# Mutating an antibody Fv against azurin

The binder covers a surface of azurin, a small copper protein from Methylobacillus flagellatus, that is built mostly from loops. Phenylalanines and methionines lie there among polar and charged side chains.

Target sequence: ASNCEVNVSAGDSMAFNTRSIDIPKSCKEFTVNFAHTGTASKAGMGHNWVLARSADVNDLAKAGVEAGIDKNFIPPNDPRVLAYTPLVGGGEKTSVTFKPSILKDGESYSFYCSFAFHSFMMRGTVKLVD

Starting Fv: VH: QVQLVQSGAEVKKPGASVKVSCKASGYTSIFAIINWVRQAPGQGLEWMGDIQPADGRTQYDKKFQGRVTMTRDTSISTAYMELSRLRSDDTAVYYCARFVIDLVRLELENVWGQGTTVTVSS VL: DIQMTQSPSFLSASVGDRVTITCRASQGIEDYLAWYQQKPEKAPKRLIYAADYLDSGVPSRFSGSGSGTEFTLTISSLQPEDFATYYCQQMTPDSGTFGQGTKLEIK

Computed backbone of the complex, before any changes:
Amino acid sequence: ASNCEVNVSAGDSMAFNTRSIDIPKSCKEFTVNFAHTGTASKAGMGHNWVLARSADVNDLAKAGVEAGIDKNFIPPNDPRVLAYTPLVGGGEKTSVTFKPSILKDGESYSFYCSFAFHSFMMRGTVKLVD
Amino acid sequence: QVQLVQSGAEVKKPGASVKVSCKASGYTSIFAIINWVRQAPGQGLEWMGDIQPADGRTQYDKKFQGRVTMTRDTSISTAYMELSRLRSDDTAVYYCARFVIDLVRLELENVWGQGTTVTVSS
Amino acid sequence: DIQMTQSPSFLSASVGDRVTITCRASQGIEDYLAWYQQKPEKAPKRLIYAADYLDSGVPSRFSGSGSGTEFTLTISSLQPEDFATYYCQQMTPDSGTFGQGTKLEIK
């Protein structure tokens, strides 16, 4: 695996395996490989990986609850959603690739799980690094 | 509806231990974090720690580190809090509390047990 | 360790008054803050989570605000059932300490 790629997981404990992700500025593309390491269903304990500005997470999570599980609890076509994976259930994997150039120096970015109410416990930081 | 039912009142001597149980009845997610909070007579709420029932992970407030143990038995939907080497200032009402996610109503509920009075006296 | 300091410790007010209770964290806690109401001989009831997100069934006269280190619970027009003790709790992933409480009494 390159330093332009990271493995992230979350399971039935409703917690990510990390609280921070560093993205090298040299990466033209960055990939998040996401795995649900638990056994619970998508409908009861689904998880995903969503990237947004830190200031937008709470509003996106609220809008996501209204969008519903068929939309991965993500408001459709919302420009505040910078990247996301679909929801997965236990034993499933997914990924997303995005360009780090969408992130600006000096702004604060977070990753979170959009499943209804998970973002209160499931979020972390994303930083561009040299 | 989810209810949390705690074990009954206990009277203990200093130096003893107490183990309080907290049983979920009704529909419940075995994955919801369970918090333990106590309240001494006439005093405020004091967070003791929590346990994640899915994998048994715990975290404890520094004040109780080394004296508190939180466990669970998922087969009977029950969490336990054991406090050892009791002192008179451990006299309090002990509560368990849990978040419950209701995906039908789209609500995050905070459910508390009725409390367990533990009296520590010589 | 994150310490939570509430003010005031006691508050006397009349039905219809606007009441404000503040909570200060010793370190930044973003919006990881909840507010609780507790009546005598009852378990606490959560009113607000994530600093400003009103729990289901809580009257709209209750509101929360703040981020970082300073947070406010406001009751816009007190009702008789609002006389109780109020607590803030920081709810970061690593801990869950409470403020010392604010007792709201009828004048």

All structures and outcomes here are computed, and no experiment supports them. The prefixes H: and L: mark the binder's heavy and light chains, and unprefixed residues belong to azurin. Numbering is sequential along each chain and follows no antibody scheme. Each trial is built on and compared with the best design so far, called the reference.

## Trial 1: H:p.Pro53Phe + L:p.Tyr32Trp

Problem: What do larger rings in CDR-H2 and CDR-L1 do?

Solution: Predicted affinity increases, and this design becomes the reference. L:Tyr32 only grazes Phe120 and Arg123, whereas the broader tryptophan rests against both and against Asn58. Neither residue at H:53 holds a steady target contact, but H:Ile33 and H:Gln52 now meet Met14, the glutamine also hydrogen-bonding to its backbone. Either mutation could be responsible.

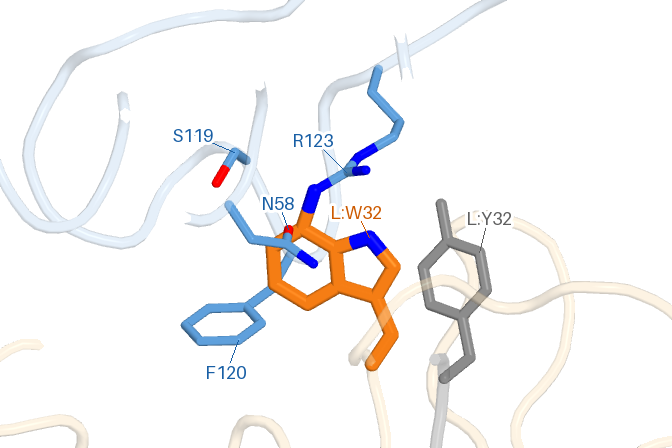
L:p.Tyr32Trp near Asn58, Phe120 and Arg123, with the old side chain gray, the new one orange and target residues blue. In every panel, a dashed line is a polar contact in that particular model; the description keeps to bonds found in a majority of the models.

## Trial 2: H:p.Ile101Thr + L:p.Asp31Ser

Problem: How do small hydroxyl side chains fare in CDR-H3 and CDR-L1?

Solution: The design ranks worse, so the reference stays. H:Thr101 keeps the isoleucine's contact with Phe117 and adds Met14, but brings a polar group among greasy neighbours. L:Ser31 touches Asn58 without the aspartate's hydrogen bond, and H:Leu106 leaves Val65. Any of these changes may contribute.

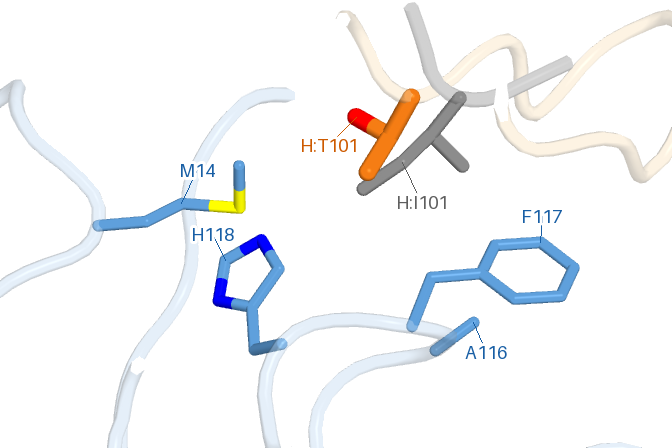
H:p.Ile101Thr beside Met14, Ala116, Phe117 and His118.

## Trial 3: L:p.Trp32Gly

Problem: What happens when this CDR-L1 side chain is removed?

Solution: The predicted effect is positive, and glycine enters the reference. The tryptophan's packing against Asn58, Phe120 and Arg123 shrinks to a faint touch on Phe120. In exchange, L:Glu30 reaches Arg123, and L:Pro93 meets Phe120 and Arg123. Removing the ring plausibly lets the light-chain loops settle closer.

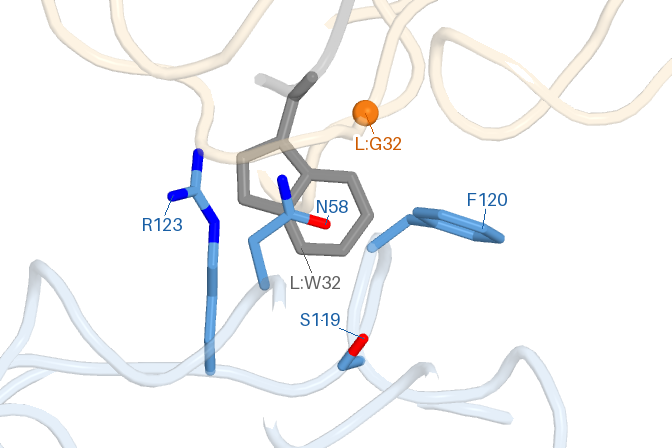
L:p.Trp32Gly beside Asn58, Phe120 and Arg123.

## Trial 4: H:p.Ile101Val + L:p.Met91Gln

Problem: What follows from a shorter residue in CDR-H3 and an amide in CDR-L3?

Solution: Predicted affinity decreases sharply, and both mutations are dropped. In the reference, H:Ile101 lies against Phe117 and L:Met91 brushes Phe120. The variant has no reliable placement on azurin, so poorer hydrophobic cover of these rings is only an inference.

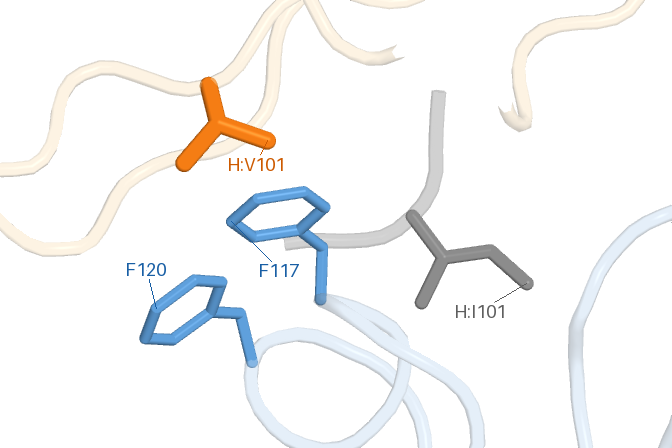
H:p.Ile101Val with Phe117 and Phe120, the old binder overlaid on the new pose.

## Trial 5: L:p.Asp31Ser + L:p.Met91Tyr

Problem: How does serine in CDR-L1 combine with tyrosine in CDR-L3?

Solution: The pair is predicted to be severely damaging and is not kept. L:Asp31 sits against Asn58 and Phe120 in the reference, with L:Met91 at the edge of the same ring. The new binding position is too uncertain to read contacts from, and this trial alone cannot divide the blame.

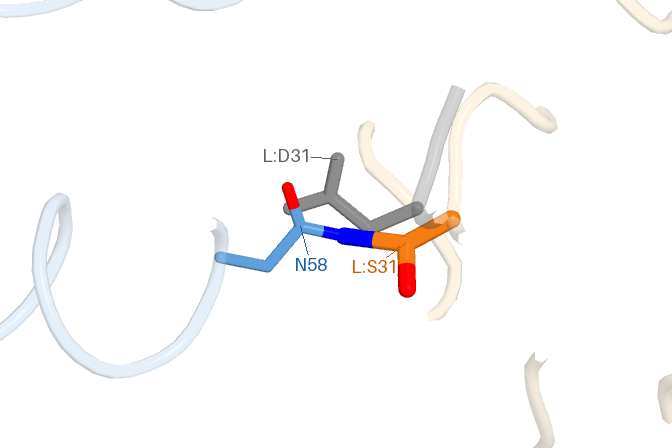
L:p.Asp31Ser with Asn58, the old binder overlaid on the new pose.

## Trial 6: H:p.Phe31Tyr + L:p.Glu30Asp

Problem: What do an added hydroxyl in CDR-H1 and a shorter acid in CDR-L1 change?

Solution: The variant ranks far worse, leaving the reference in place. H:Phe31 normally nestles against Ala40, Gly44 and Met45, while L:Glu30 forms a salt bridge with Arg123. The hydroxyl may fit that nonpolar spot poorly, or aspartate may fall short of the arginine, but there is no dependable pose to check.

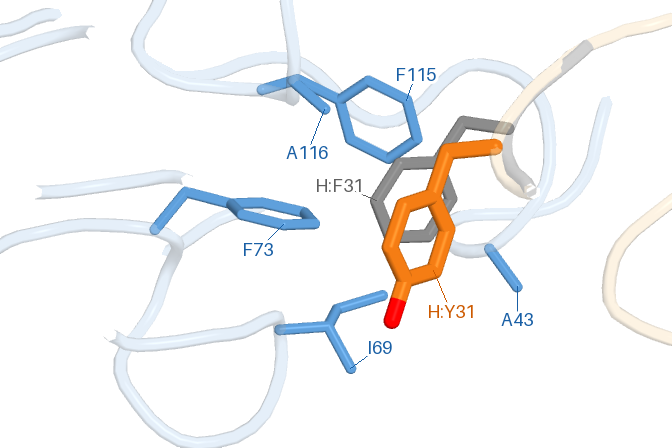
H:p.Phe31Tyr with Ala43, Ile69, Phe73 and Phe115, the old binder overlaid on the new pose.

## Trial 7: L:p.Asp31Ser

Problem: What does this CDR-L1 serine do by itself?

Solution: Its predicted effect is strongly negative, and aspartate stays. Replacing the acid that lies against Asn58 and Phe120 is enough to leave the complex poorly defined. This reference seems to depend on the aspartate's charge or on its influence over loop shape.

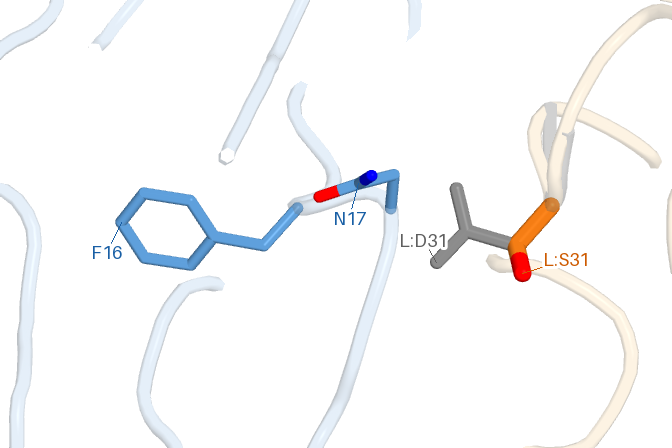
L:p.Asp31Ser with Phe16 and Asn17, the old binder overlaid on the new pose.

## Trial 8: H:p.Leu108Ile + L:p.Gly28Tyr

Problem: What comes of moving a branch in CDR-H3 and adding a ring in CDR-L1?

Solution: Predicted affinity decreases greatly, and neither mutation is retained. H:Leu108 only skims Phe117 and Phe120, and L:Gly28 has no lasting target contact. The variant cannot be placed with confidence, and the old contacts do not explain so large a loss.

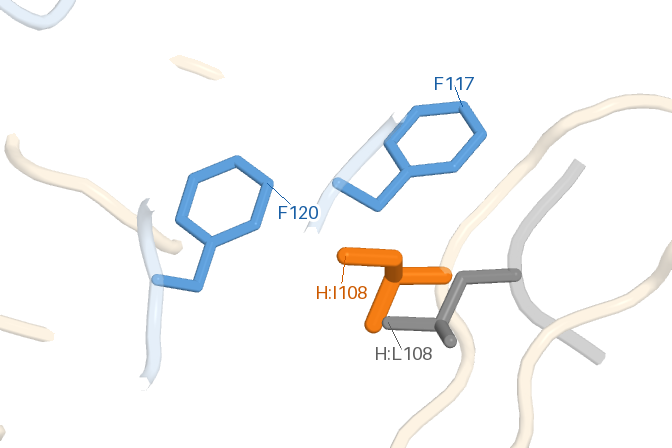
H:p.Leu108Ile beside Phe117 and Phe120.

## Trial 9: L:p.Met91Tyr

Problem: How does the CDR-L3 tyrosine fare alone?

Solution: It ranks far worse, so methionine remains. Although L:Met91 makes only glancing contact with Phe120, tyrosine leaves no trustworthy pose. The glutamine variant also fares badly, albeit with a second mutation, so a flexible, nonpolar side chain may be needed to support the loops here.

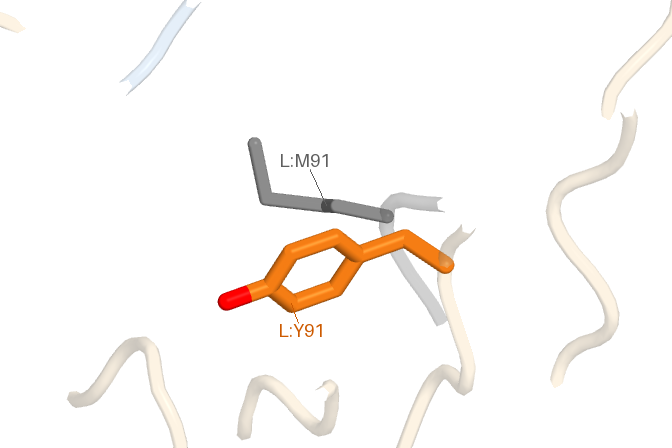
L:p.Met91Tyr, the old binder overlaid on the new pose, with no target residue near enough to draw.

## Trial 10: L:p.Thr92Leu

Problem: What does leucine do at the next CDR-L3 position?

Solution: The predicted effect is negative, and threonine is kept. L:Thr92 lightly touches Phe120 and Met121, whereas leucine leans on Arg123. Meanwhile L:Pro93 loses Phe120, L:Tyr49 loses Phe117 and H:Phe31 loses Gly44. These losses appear to outweigh the new packing, which includes H:Ile101 on Met14.

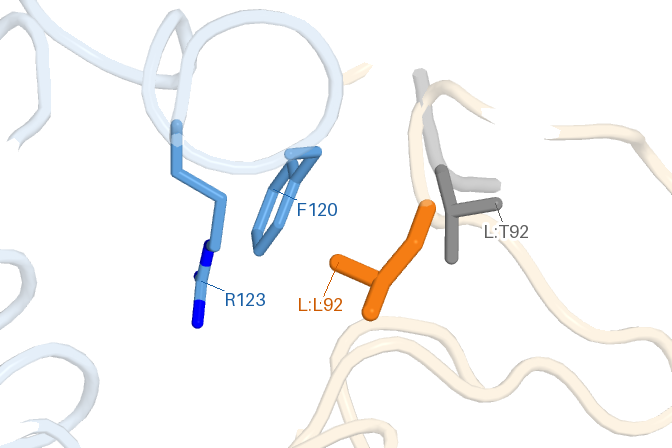
L:p.Thr92Leu beside Phe120 and Arg123.

## Trial 11: H:p.Leu103Val

Problem: What difference does one carbon fewer make in the middle of CDR-H3?

Solution: The mutation is predicted to be highly damaging and is discarded. H:Leu103 presses against Phe115, while the valine variant finds no convincing position. Valine is shorter and branches nearer the backbone, so it may miss the ring or distort the loop.

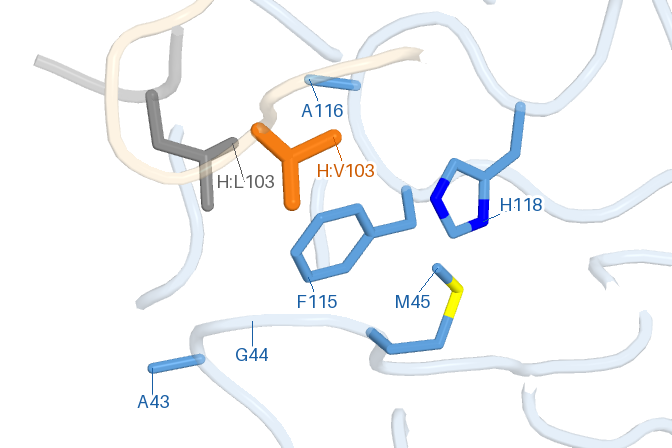
H:p.Leu103Val beside Gly44, Met45, Phe115 and His118.

## Trial 12: L:p.Asp94Trp

Problem: What happens when a CDR-L3 acid becomes a large aromatic?

Solution: Predicted affinity decreases steeply, and the reference holds. The salt bridge from L:Asp94 to Arg19 disappears, and tryptophan lies against Phe120 and Met121. The binder shifts, parting H:Ile33 from Met14 and H:Gln52 from Ser13. New contacts elsewhere do not compensate, suggesting that the charge pair helps orient the Fv.

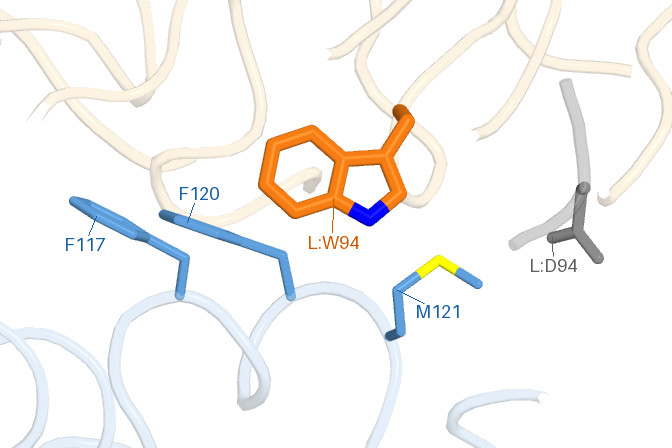
L:p.Asp94Trp with Phe117, Phe120 and Met121, the old binder overlaid on the new pose.

## Trial 13: H:p.Phe31Ile + H:p.Leu103Trp

Problem: What if CDR-H1 takes an aliphatic residue and CDR-H3 an aromatic one?

Solution: This design ranks far worse and is set aside. The reference fits H:Phe31 against Ala40, Gly44 and Met45, and H:Leu103 against Phe115. Both replacements are hydrophobic, yet the pose becomes unreliable, so shape probably matters at one or both sites.

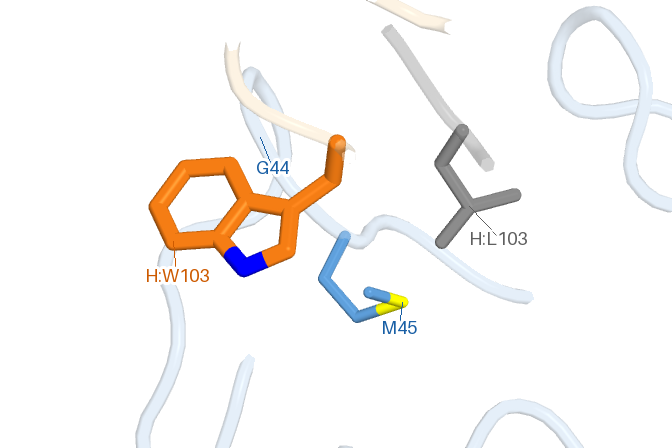
H:p.Leu103Trp with Gly44 and Met45, the old binder overlaid on the new pose.

## Trial 14: H:p.Glu107Trp + L:p.Tyr49Ile

Problem: How do tryptophan in CDR-H3 and isoleucine in the light framework act together?

Solution: The predicted effect is markedly negative, so neither goes forward. Position H:107 hardly reaches Phe117 with either side chain. L:Tyr49 packs against Phe117, but isoleucine meets Phe120 instead. L:Glu30 loses its salt bridge with Arg123, and H:Arg57 approaches Arg19, so less favorable electrostatics may be part of the cost.

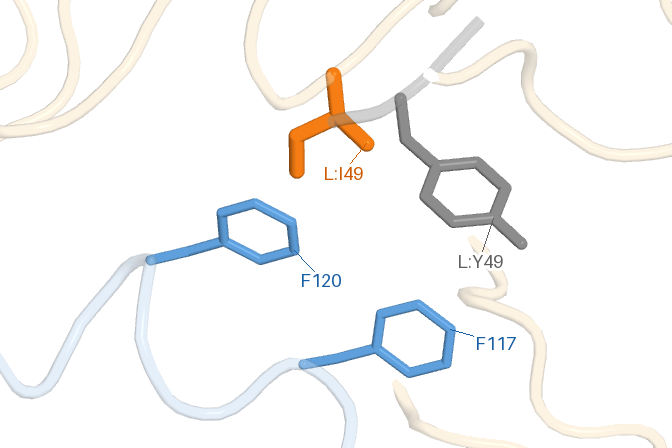
L:p.Tyr49Ile beside Phe117 and Phe120.

## Trial 15: L:p.Asp31Ser + L:p.Ala51Asp

Problem: How does serine in CDR-L1 combine with aspartate in CDR-L2?

Solution: The pair is predicted to be advantageous and joins the reference. L:Ser31 gives up the aspartate's packing on Asn58, stays against Phe120 and hydrogen-bonds to that residue's backbone. L:Glu30 trades its salt bridge for backbone hydrogen bonds with Asn58 and Arg123, and H:Leu108 settles onto Phe117.

Since serine alone ranks far worse on the same reference, L:Asp51 makes the difference, despite having no steady target contact. It may restore nearby negative charge or reshape the loops. Its effect without the serine is untested.

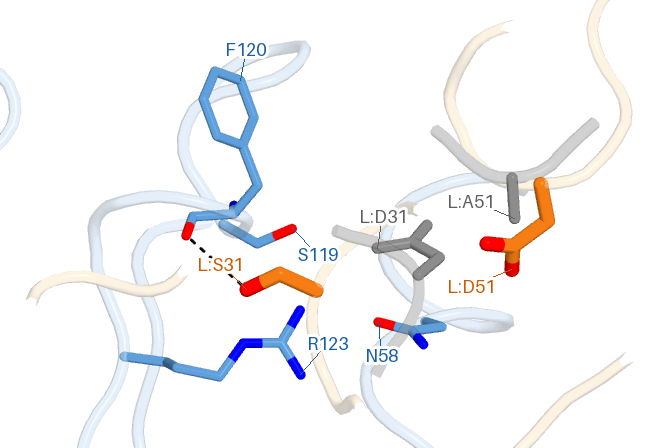
L:p.Asp31Ser + L:p.Ala51Asp beside Asn58, Phe120 and Arg123.

## Trial 16: H:p.Leu106Val + L:p.Thr92Tyr

Problem: What results from a smaller residue in CDR-H3 and a larger one in CDR-L3?

Solution: The mutations are predicted to be tolerated, ranking about the same, and the reference is unchanged. H:Val106 meets Phe117 where leucine meets Val65, and L:Tyr92 firms up the threonine's faint contact with Met121. L:Glu30 gains a salt bridge with Arg19, but H:Leu108 leaves Phe117. Gains and losses seem to cancel.

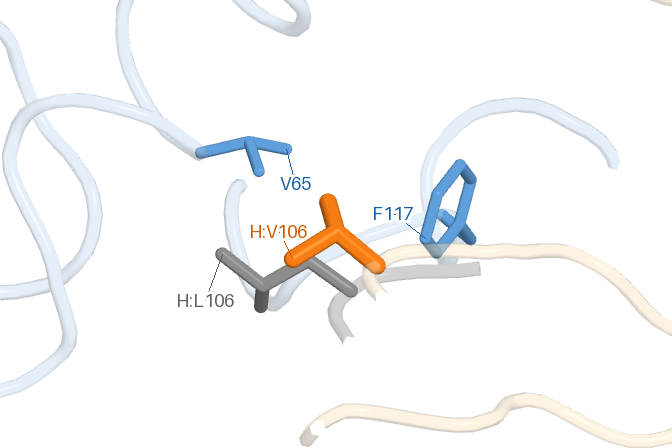
H:p.Leu106Val beside Val65 and Phe117.

## The final design: H:p.Pro53Phe + L:p.Asp31Ser + L:p.Tyr32Gly + L:p.Ala51Asp

The best design comes from trial 15. It ranks far better than the start, and its interface is predicted with confidence.

Final Fv: VH: QVQLVQSGAEVKKPGASVKVSCKASGYTSIFAIINWVRQAPGQGLEWMGDIQFADGRTQYDKKFQGRVTMTRDTSISTAYMELSRLRSDDTAVYYCARFVIDLVRLELENVWGQGTTVTVSS VL: DIQMTQSPSFLSASVGDRVTITCRASQGIESGLAWYQQKPEKAPKRLIYADDYLDSGVPSRFSGSGSGTEFTLTISSLQPEDFATYYCQQMTPDSGTFGQGTKLEIK

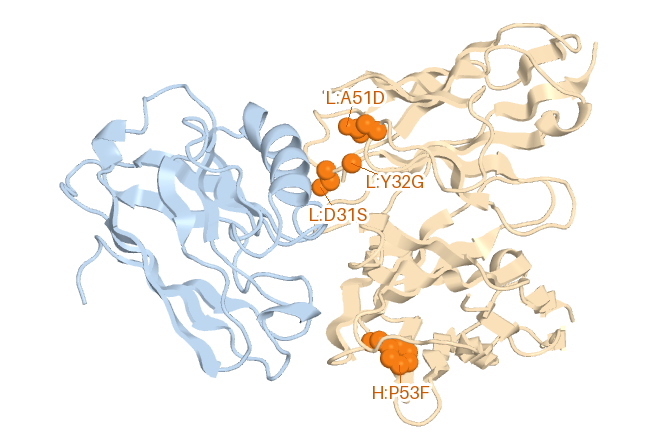
The whole final complex, with azurin pale blue, the binder pale orange and side chains that differ from the start as orange spheres.

## What azurin wants from a binder

The predictions favor hydrophobic cover for azurin's phenylalanines. H:Leu103 covers Phe115; H:Ile101, H:Leu108, L:Tyr49 and L:Tyr53 surround Phe117; and H:Leu108 and L:Met91 meet Phe120. They also favor phenylalanine at H:31 against Ala40, Gly44 and Met45, with nonpolar H:Ile33 and hydrogen-bonding H:Gln52 at Met14.

Around this core, the modelled interface pairs acids with bases: L:Asp94 with Arg19, and L:Asp52 with Lys62. Glycine is preferred over tryptophan at L:32, and serine at L:31 is favored only alongside L:Asp51.

The clearest things to avoid are valine at H:103, tyrosine at L:91, tryptophan at L:94, unaccompanied serine at L:31 and, less severely, leucine at L:92. Mutations at H:31, H:101, H:108 and L:49 also rank poorly, but are tried only in pairs, so those warnings are less certain.